Nanobody substitutions against a PepSY domain-containing protein, mutant by mutant

Target: PepSY domain-containing protein, sequence MKRLATLAIVLAAKTTGAVAQEVDEATVGKINAMLTEMQCEVDPVNIEADDGGYELDDVFCADGQYDIKLDANLAVTEKRKE
Starting nanobody sequence: QVQLQESGGGLVQAGGSLRLSCAASGTTLSSYLVGWYRQAPGKEREFVATIGLLGVTLYADSVKGRFTISRDNAKNTVYLQMNSLKPEDTAVYYCAVRTYRDRDKYYWGQGTQVTVSS

Here is the predicted structure of the unmutated complex.
Amino acid sequence: MKRLATLAIVLAAKTTGAVAQEVDEATVGKINAMLTEMQCEVDPVNIEADDGGYELDDVFCADGQYDIKLDANLAVTEKRKE
Amino acid sequence: QVQLQESGGGLVQAGGSLRLSCAASGTTLSSYLVGWYRQAPGKEREFVATIGLLGVTLYADSVKGRFTISRDNAKNTVYLQMNSLKPEDTAVYYCAVRTYRDRDKYYWGQGTQVTVSS
């Protein structure tokens, strides 16, 4: 069946599901509040759920740009300068 | 095609103030990190200030406390308020834009001359 190329539906689901669906609006709001207190900002599309916590890519801060990892309680477990 | 136009440069005495403007066409500045850079004769272009999409600011140590970067997304313009100017601030000032991800790819303006006399 040549409908194997119709896996585009699966690819579309991957595009919509991995980042936006795993991190709810309330959690994004808490992360943004925490980042604002640290004098940082992040593009919401760069927030990913990762192993019970969160990974923030390309976080722009008043002292540089970082990749940041948070645990489930939103505590910073890693802050790596880019 | 992104086009950036700086304005507000000129001649000013030490201790004075100037406000530079960076107006964009062909794009919306609200989607970019916007920065100011400067180049004095015989020197490399150096970082001055950057403002992020949500208003986070980063300054070079040499200008911190004296310069303020701001953005007005409704006017598609970024400003650099320069106070307590020194002769060492004399340079061509450039506006530049980049995204968070692509830190090596800048779109540059044509520059505006700032001259601070002693």

The structures and binding outcomes below all came from a structure prediction model, not from laboratory measurements, so whether any of these nanobodies really binds is unknown.

1. The first mutant carried one substitution, L54Y, in CDR2 (residues are numbered sequentially along each chain shown). The model could not settle on how the starting nanobody docks, so there were no dependable contacts to assign to Leu54. The mutant was predicted to improve binding, and it became the parent sequence. Tyr54 now lay against the target's Glu41, and its backbone hydrogen-bonded to that same residue. A likely reason is polarity: tyrosine pairs an aromatic ring with a hydroxyl group, which should sit more comfortably beside a charged glutamate than leucine's purely greasy side chain.

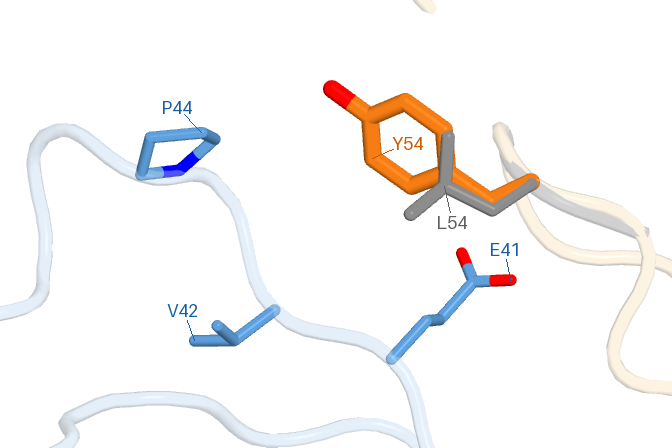
Close-up of L54Y, with the old side chain in gray, the new one in orange and the target's Glu41, Val42 and Pro44 in blue. Dashes in these pictures mark polar contacts in a single prediction; the description keeps to bonds found in a majority of the models.

2. Two CDR3 substitutions came next, Y100Q and R101K. In the parent sequence, Tyr100 was busy: its side chain hydrogen-bonded to the target's Glu41 and rested on Asp43 and Phe60, while its backbone hydrogen-bonded to Gln65. Arg101 hydrogen-bonded to the target's Asn46. By the model, the mutant was far less likely to bind, so the parent sequence stayed as it was. No reliable docking was found, and therefore no new contacts can be described. Lysine keeps arginine's positive charge, whereas glutamine lacks tyrosine's aromatic ring, so losing the ring is a plausible cause. The pair was never separated, though, and the blame cannot be assigned firmly.

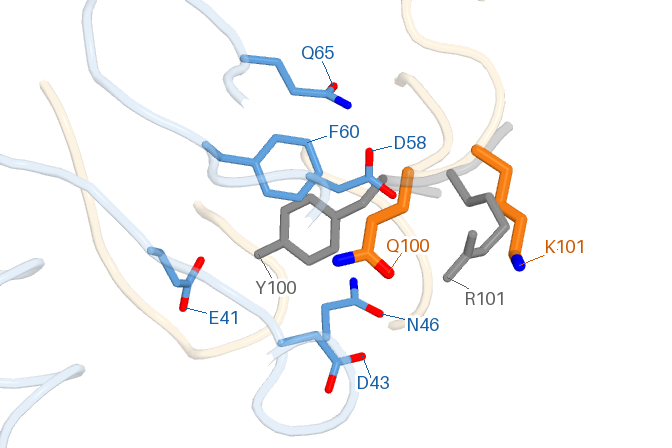
Close-up of Y100Q and R101K, with the target's Glu41, Asp43, Asn46, Asp58, Phe60 and Gln65.

3. The third mutant had the single CDR2 substitution L58A. Leu58 had leaned on three target residues, Phe60, Ala62 and Asp63. With alanine there, the nanobody was more likely to bind, by the model, and this mutant became the new parent sequence. Ala58 touched only Ala62, so the gain came despite fewer contacts at this position. Leucine may simply have been too bulky for this spot, with the smaller alanine letting the surrounding surfaces fit together better.

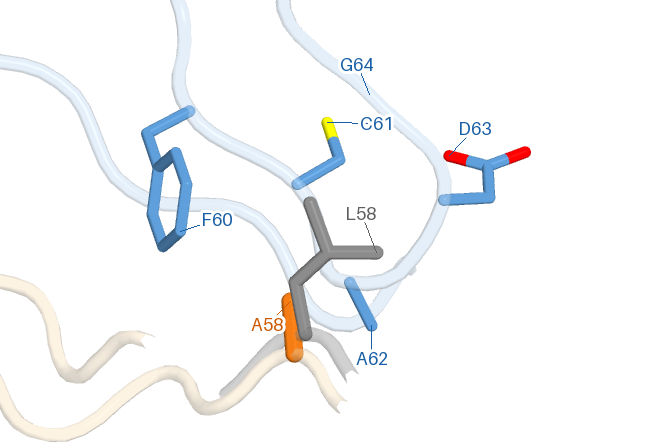
Close-up of L58A, with the target's Phe60, Cys61, Ala62, Asp63 and Gly64.

4. Three substitutions were combined here: V34N in CDR1, plus Y54L and V56T in CDR2. Val34 had no steady contact with the target. Tyr54 packed against Glu41 and hydrogen-bonded to it through its backbone. Val56 covered the widest patch, touching the target's Gln39, Cys40, Glu41, Phe60 and Cys61, with a backbone hydrogen bond to Glu41 as well. Binding was predicted to be greatly impaired, and the parent sequence was kept. The model gave no trustworthy arrangement for the new side chains. Threonine is more polar than valine and may suit that broad, partly greasy patch less well, but any of the three changes could have contributed.

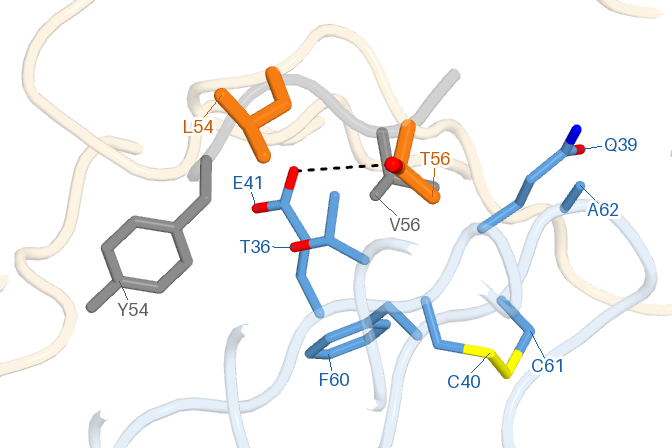
Close-up of Y54L and V56T, with the target's Thr36, Gln39, Cys40, Glu41, Phe60, Cys61 and Ala62.

5. This mutant tested A58T alone, again in CDR2. Ala58 made one modest contact, with the target's Ala62. The substitution was predicted to impair binding severely, leaving the parent sequence in place. The docked arrangement was no longer predicted with confidence, so Thr58 has no contacts to report. Because nothing else changed, the loss belongs to this substitution. Threonine is both larger and more polar than alanine, and either property could be unwelcome next to the target's small, nonpolar Ala62.

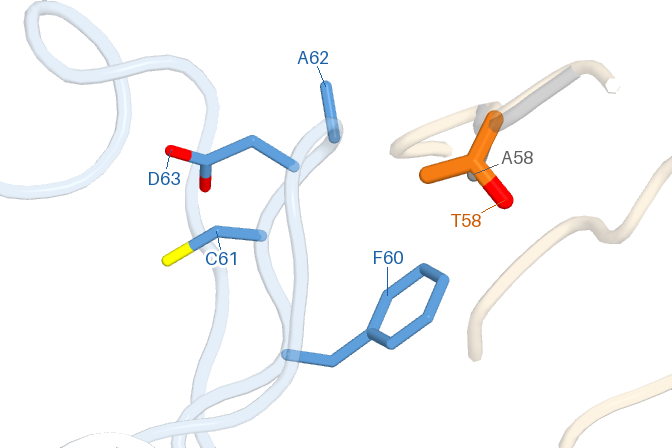
Close-up of A58T laid onto the earlier design's pose, with the target's Phe60, Cys61, Ala62 and Asp63.

6. L53S and V56I were introduced together in CDR2. Leu53 contributed a backbone hydrogen bond to the target's Glu41, while Val56 held the broad patch formed by Gln39, Cys40, Glu41, Phe60 and Cys61, along with its own backbone bond to Glu41. By the model, this mutant was much less likely to bind than the parent sequence, which carried on unchanged. Neither new residue could be placed reliably. Isoleucine is a close relative of valine, while serine swaps a greasy side chain for a small polar one, so L53S looks the likelier culprit. This mutant alone does not prove it.

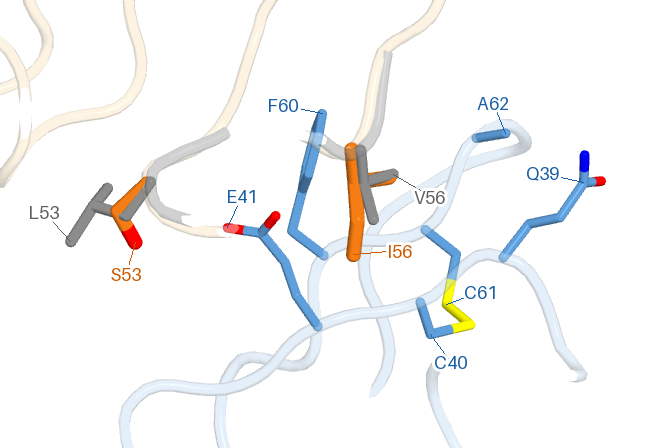
Close-up of L53S and V56I laid onto the earlier design's pose, with the target's Gln39, Cys40, Glu41, Phe60, Cys61 and Ala62.

7. The next mutant combined L33I in CDR1 with G52R and Y54R in CDR2. Leu33 packed against the target's Phe60, Gly52 made only fleeting contact with Glu41 and Phe60, and Tyr54 kept its packing and backbone hydrogen bond at Glu41. The combination was predicted to impair binding by a wide margin, so it was not carried forward. The interface was no longer resolved with any certainty. Replacing glycine, which has no side chain, with long, charged arginine may have caused crowding at position 52, but the three effects cannot be separated.

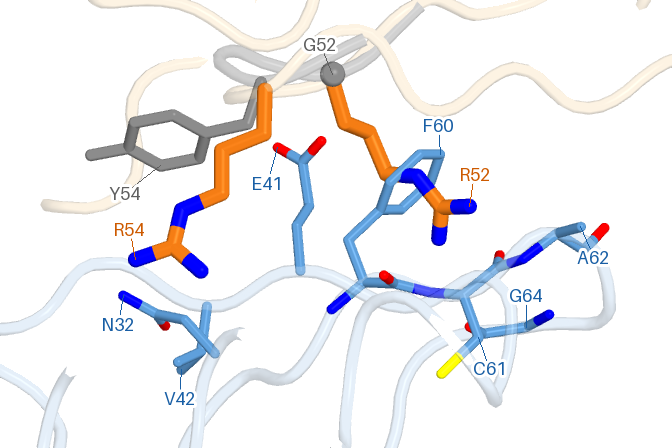
Close-up of G52R and Y54R laid onto the earlier design's pose, with the target's Asn32, Glu41, Val42, Phe60, Cys61, Ala62 and Gly64.

8. Here S31R in CDR1 was paired with V56I in CDR2. Ser31 had no steady contact with the target, and Val56 still covered Gln39, Cys40, Glu41, Phe60 and Cys61 while its backbone bonded to Glu41. The prediction was essentially unchanged, and the parent sequence was retained. Arg31 found no steady partner, and Ile56 reproduced every one of valine's contacts. That fits the similarity of the two side chains, both nonpolar and branched. It also adds to the suspicion about L53S in mutant 6, where V56I was tried in the same parent sequence.

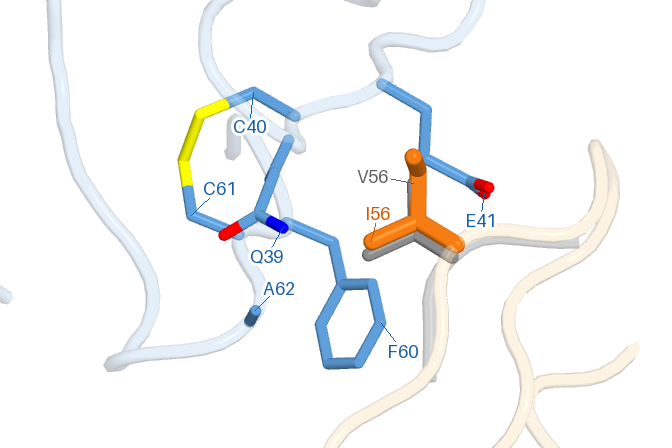
Close-up of V56I, with the target's Gln39, Cys40, Glu41, Phe60, Cys61 and Ala62.

9. Three substitutions were made at once: T50I and L53V in CDR2, and R103E in CDR3. Thr50 packed against the target's Phe60, and Leu53 gave its backbone hydrogen bond to Glu41. Arg103 rested on Gln65 and Glu82 and formed a salt bridge with Glu82. Taken together, the changes made the nanobody more likely to bind, by the model, and this mutant became the parent sequence. Ile50 and Val53 kept the contacts of their predecessors, while Glu103 had no steady contact. Losing a salt bridge would not be expected to help, so the contacts do not explain the gain, and it cannot be credited to any one substitution.

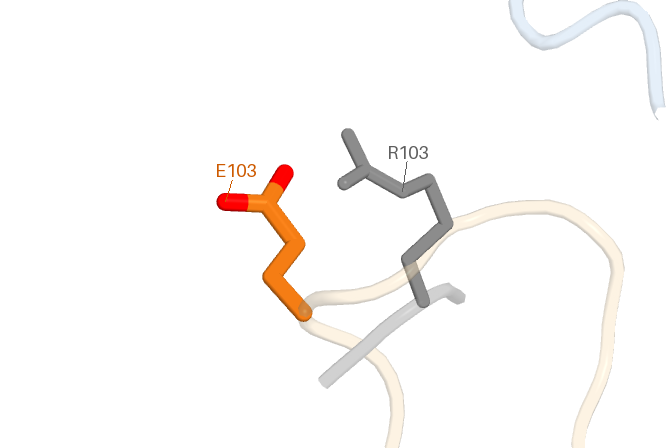
Close-up of R103E, with the old binder laid onto the new pose and no target residue close enough to be drawn.

10. Larger nonpolar side chains arrived at three positions: L33F in CDR1, with V56F and A58L in CDR2. Leu33 packed on the target's Phe60, Val56 on its usual patch from Gln39 to Cys61 with a backbone bond to Glu41, and Ala58 on Ala62. Predicted binding was badly impaired, and the parent sequence stood. The model offered no dependable placement for the new residues. Too much bulk is a reasonable suspicion, especially since swapping leucine for alanine at position 58 had helped earlier, but the three substitutions were not tested apart.

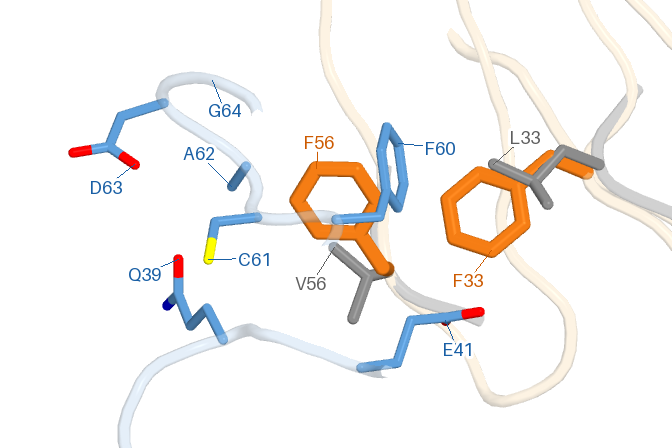
Close-up of L33F and V56F laid onto the earlier design's pose, with the target's Gln39, Glu41, Phe60, Cys61, Ala62, Asp63 and Gly64.

11. This mutant joined L33R in CDR1, Y54F in CDR2 and R101Y in CDR3. Leu33 packed on the target's Phe60, Tyr54 packed on and backbone-bonded to Glu41, and Arg101 now only grazed Asp58. The mutant was far less likely to bind, by the model, and was set aside. Its contacts could not be determined with confidence. L33R put a positive charge where a nonpolar side chain had met an aromatic ring, which may have been costly. The other two changes could have contributed too.

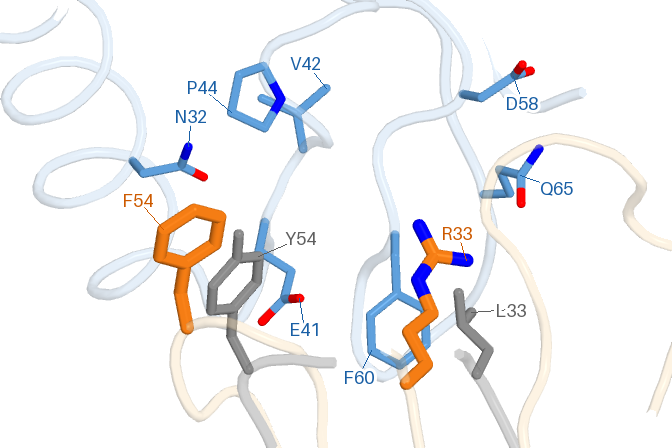
Close-up of L33R and Y54F, with the target's Asn32, Glu41, Val42, Pro44, Asp58, Phe60 and Gln65.

12. Y54W was tested by itself in CDR2. Tyr54 had packed on the target's Glu41, with a backbone hydrogen bond to the same residue. This substitution left predicted binding about where it was, so the parent sequence did not change. Trp54 kept both interactions and spread onto Val42, Asp43 and Pro44, while Tyr100 in CDR3 lost its packing on Asp43. Tryptophan's larger aromatic surface plausibly explains the added reach, and the loss at Tyr100 may have offset it.

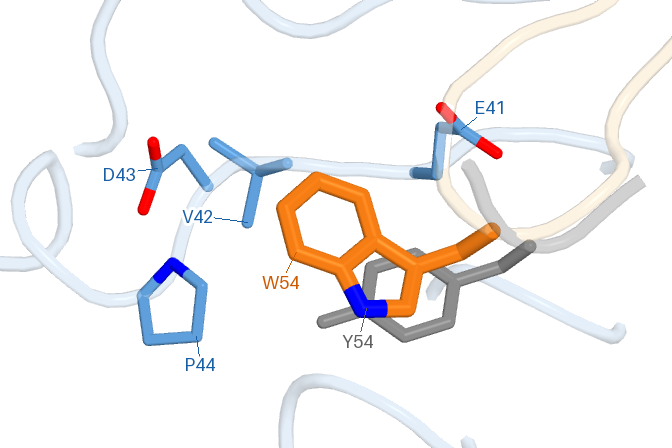
Close-up of Y54W, with the target's Glu41, Val42, Asp43 and Pro44.

13. V53T and Y54R in CDR2 were combined with R101L in CDR3. Val53 supplied a backbone hydrogen bond to the target's Glu41, Tyr54 packed there and made a backbone bond of its own, and Arg101 brushed against Asp58. Binding was predicted to be strongly impaired, and the parent sequence was kept. Yet the modelled contacts survived: Thr53 even added a side-chain hydrogen bond to Glu41, Arg54 retained both of tyrosine's interactions, and Leu101 still grazed Asp58. The contacts therefore do not account for the drop, and no single substitution can be blamed.

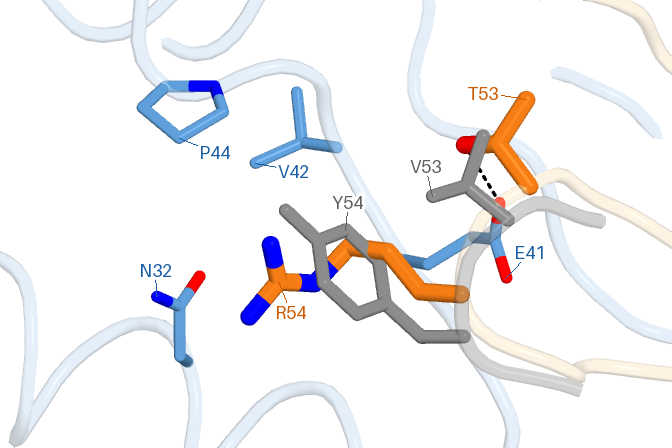
Close-up of V53T and Y54R, with the target's Asn32, Glu41, Val42 and Pro44.

14. V56I in CDR2 was tried again, now with E103R in CDR3. Val56 held its patch of Gln39, Cys40, Glu41, Phe60 and Cys61 plus the backbone bond to Glu41, whereas Glu103 had no steady contact with the target. The pair was predicted to improve binding, and this mutant became the parent sequence. Ile56 matched valine's contacts exactly. Arg103 packed on Gln65 and Glu82 and re-formed the salt bridge with Glu82. Opposite charges attracting one another offer a sensible explanation, and V56I had made little difference in mutant 8, although in a different parent sequence and beside another change.

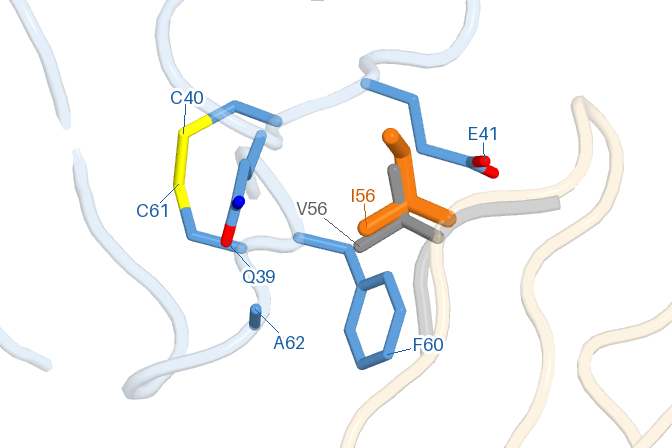
Close-up of V56I, with the target's Gln39, Cys40, Glu41, Phe60, Cys61 and Ala62.

15. Three CDR2 substitutions were combined: G52N, G55Y and A58Y. Gly52 barely met the target's Glu41 and Phe60, Gly55 hydrogen-bonded to Glu41 through its backbone, and Ala58 packed on Ala62. The mutant was much less likely to bind, by the model, so the parent sequence remained. No arrangement was predicted firmly enough to list contacts. All three changes enlarged very small residues, so crowding is a fair inference, but its source could be any of them.

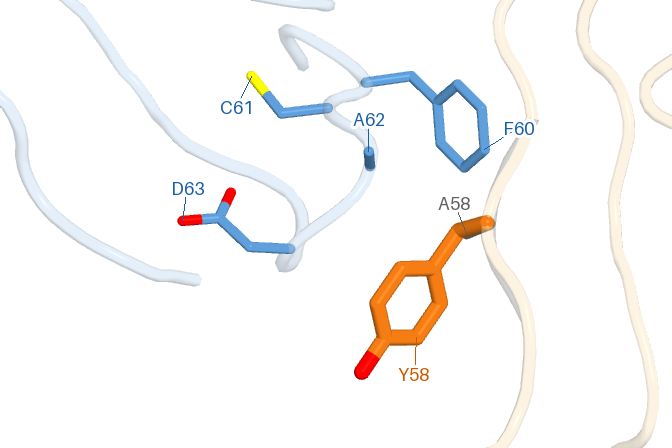
Close-up of A58Y laid onto the earlier design's pose, with the target's Phe60, Cys61, Ala62 and Asp63.

16. L33V, a single CDR1 substitution, looked mild on paper. Leu33 packed against the target's Phe60. Even so, it was predicted to impair binding greatly, and the parent sequence was left alone. Val33 still touched Phe60, but Tyr100 in CDR3 no longer packed on Asp43. Valine is smaller than leucine and may fill the space beside Phe60 less well, though the listed contacts hardly account for so large a drop.

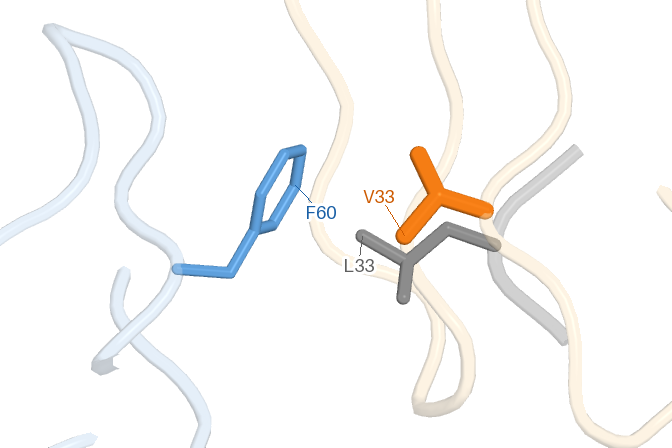
Close-up of L33V, with the target's Phe60.

17. I50T and Y54R in CDR2 were joined by K105P in CDR3. Ile50 packed on the target's Phe60, Tyr54 on Glu41 and Pro44 with a backbone bond to Glu41, and Lys105 had no steady contact. Together they made binding more likely, by the model, and this mutant became the parent sequence. Thr50 still packed on Phe60, and Pro105 touched nothing steadily. Arg54 kept the backbone bond and packing at Glu41 but exchanged Pro44 for Asn32. Elsewhere, Ala58 gained contact with Phe60, and Tyr100 with Val42. Arginine's positive charge may suit the negatively charged Glu41, but the gain belongs to the set of three.

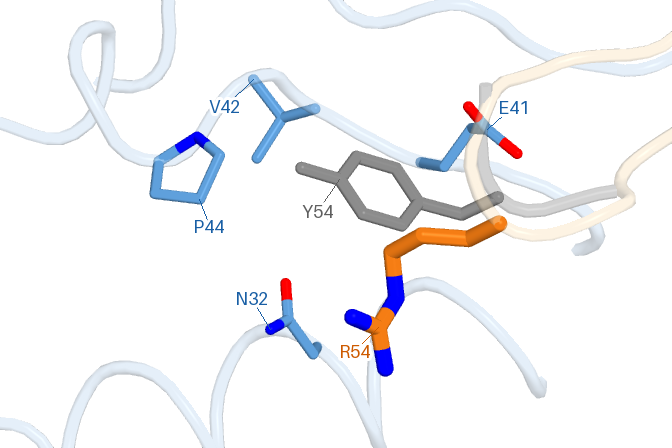
Close-up of Y54R, with the target's Asn32, Glu41, Val42 and Pro44.

18. The last mutant combined R54L and A58N in CDR2 with Y106L in CDR3. Arg54 packed on the target's Asn32 and Glu41 and backbone-bonded to Glu41, Ala58 packed on Phe60 and Ala62, and Tyr106 had no steady contact. Binding was predicted to be impaired, though less drastically than in many earlier mutants, and the parent sequence was kept. Leu54 lost Asn32 while keeping its interactions with Glu41. Asn58 held its packing and added a side-chain hydrogen bond to the backbone of Ala62, Ile56 also reached Ala62, and Leu106 stayed without a steady contact. Replacing a charged side chain with a greasy one beside Glu41 may have hurt, but the three effects remain entangled.

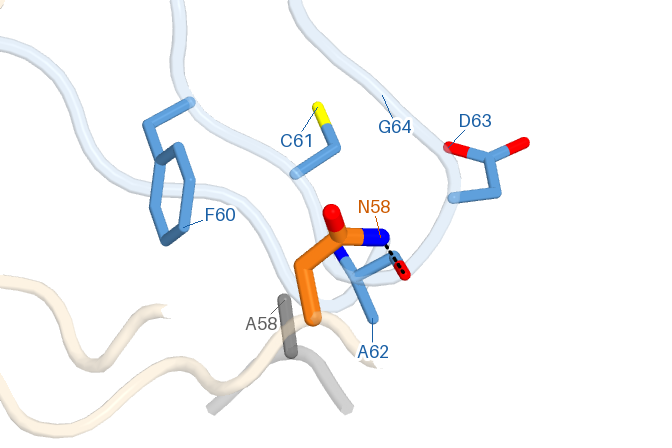
Close-up of A58N, with the target's Phe60, Cys61, Ala62, Asp63 and Gly64.

The best design overall was mutant 17. Compared with the starting nanobody it carries L53V, L54R, V56I, L58A and K105P, and by the model it is far more likely to bind, with a confidently predicted interface.

Final nanobody sequence: QVQLQESGGGLVQAGGSLRLSCAASGTTLSSYLVGWYRQAPGKEREFVATIGVRGITAYADSVKGRFTISRDNAKNTVYLQMNSLKPEDTAVYYCAVRTYRDRDPYYWGQGTQVTVSS

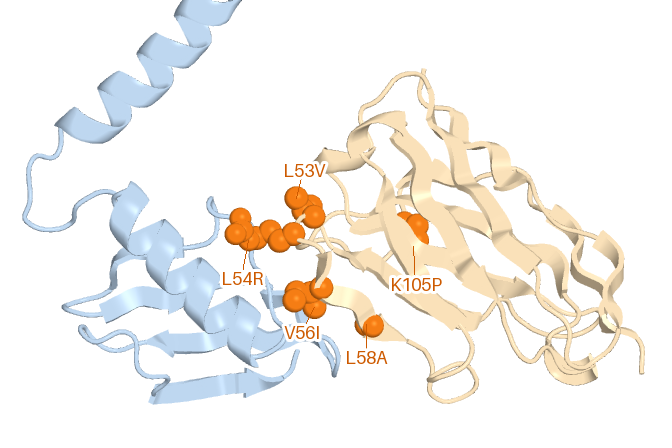
The whole final complex, with the target in pale blue, the binder in pale orange and the side chains that differ from the start shown as orange spheres.

What does this target want from a binder? The predictions favor a CDR2 that runs along the target's Glu41 and Phe60, supported by Leu33 from CDR1 and Tyr100 from CDR3. In the final model, the backbones of Val53, Arg54, Gly55 and Ile56 all hydrogen-bond to Glu41, so the shape of this loop probably matters as much as its side chains.

At position 56, a medium-sized, branched nonpolar residue is favored. Valine and isoleucine made the same contacts, while threonine and phenylalanine appeared only in combinations that failed. Position 58 favors something small and nonpolar: alanine beat leucine, and threonine alone was strongly unfavorable. Asparagine, tyrosine and a return to leucine also lost, each alongside other changes. Position 33 favors leucine against the target's Phe60, since even valine alone was predicted to be costly.

Position 54 is more forgiving. Tyrosine improved on leucine, tryptophan was neutral, and arginine appeared in two failed combinations before joining a successful one, so its value seems to depend on its surroundings. Position 53 accepted leucine and valine, whereas serine and threonine occurred only in losing sets. Position 50 touched Phe60 as either threonine or isoleucine, with no clear preference.

In CDR3, the predictions favor keeping Tyr100, which meets Glu41, Val42, Asp43, Phe60 and Gln65, although its replacement was never tested alone. Arginine at 103 is reasonable near Gln65 and the negative Glu82, but a set containing R103E also improved, so its benefit is not settled. Arg98, never varied, hydrogen-bonds to Gln65 and is sensibly left alone.

The main things to avoid are added bulk or polarity at position 58, a smaller side chain at position 33 and, more tentatively, side chains in place of Gly52 and Gly55. Counting contacts is not enough either: L58A improved the prediction with fewer, and mutant 13 fell sharply while keeping all of those at its changed positions.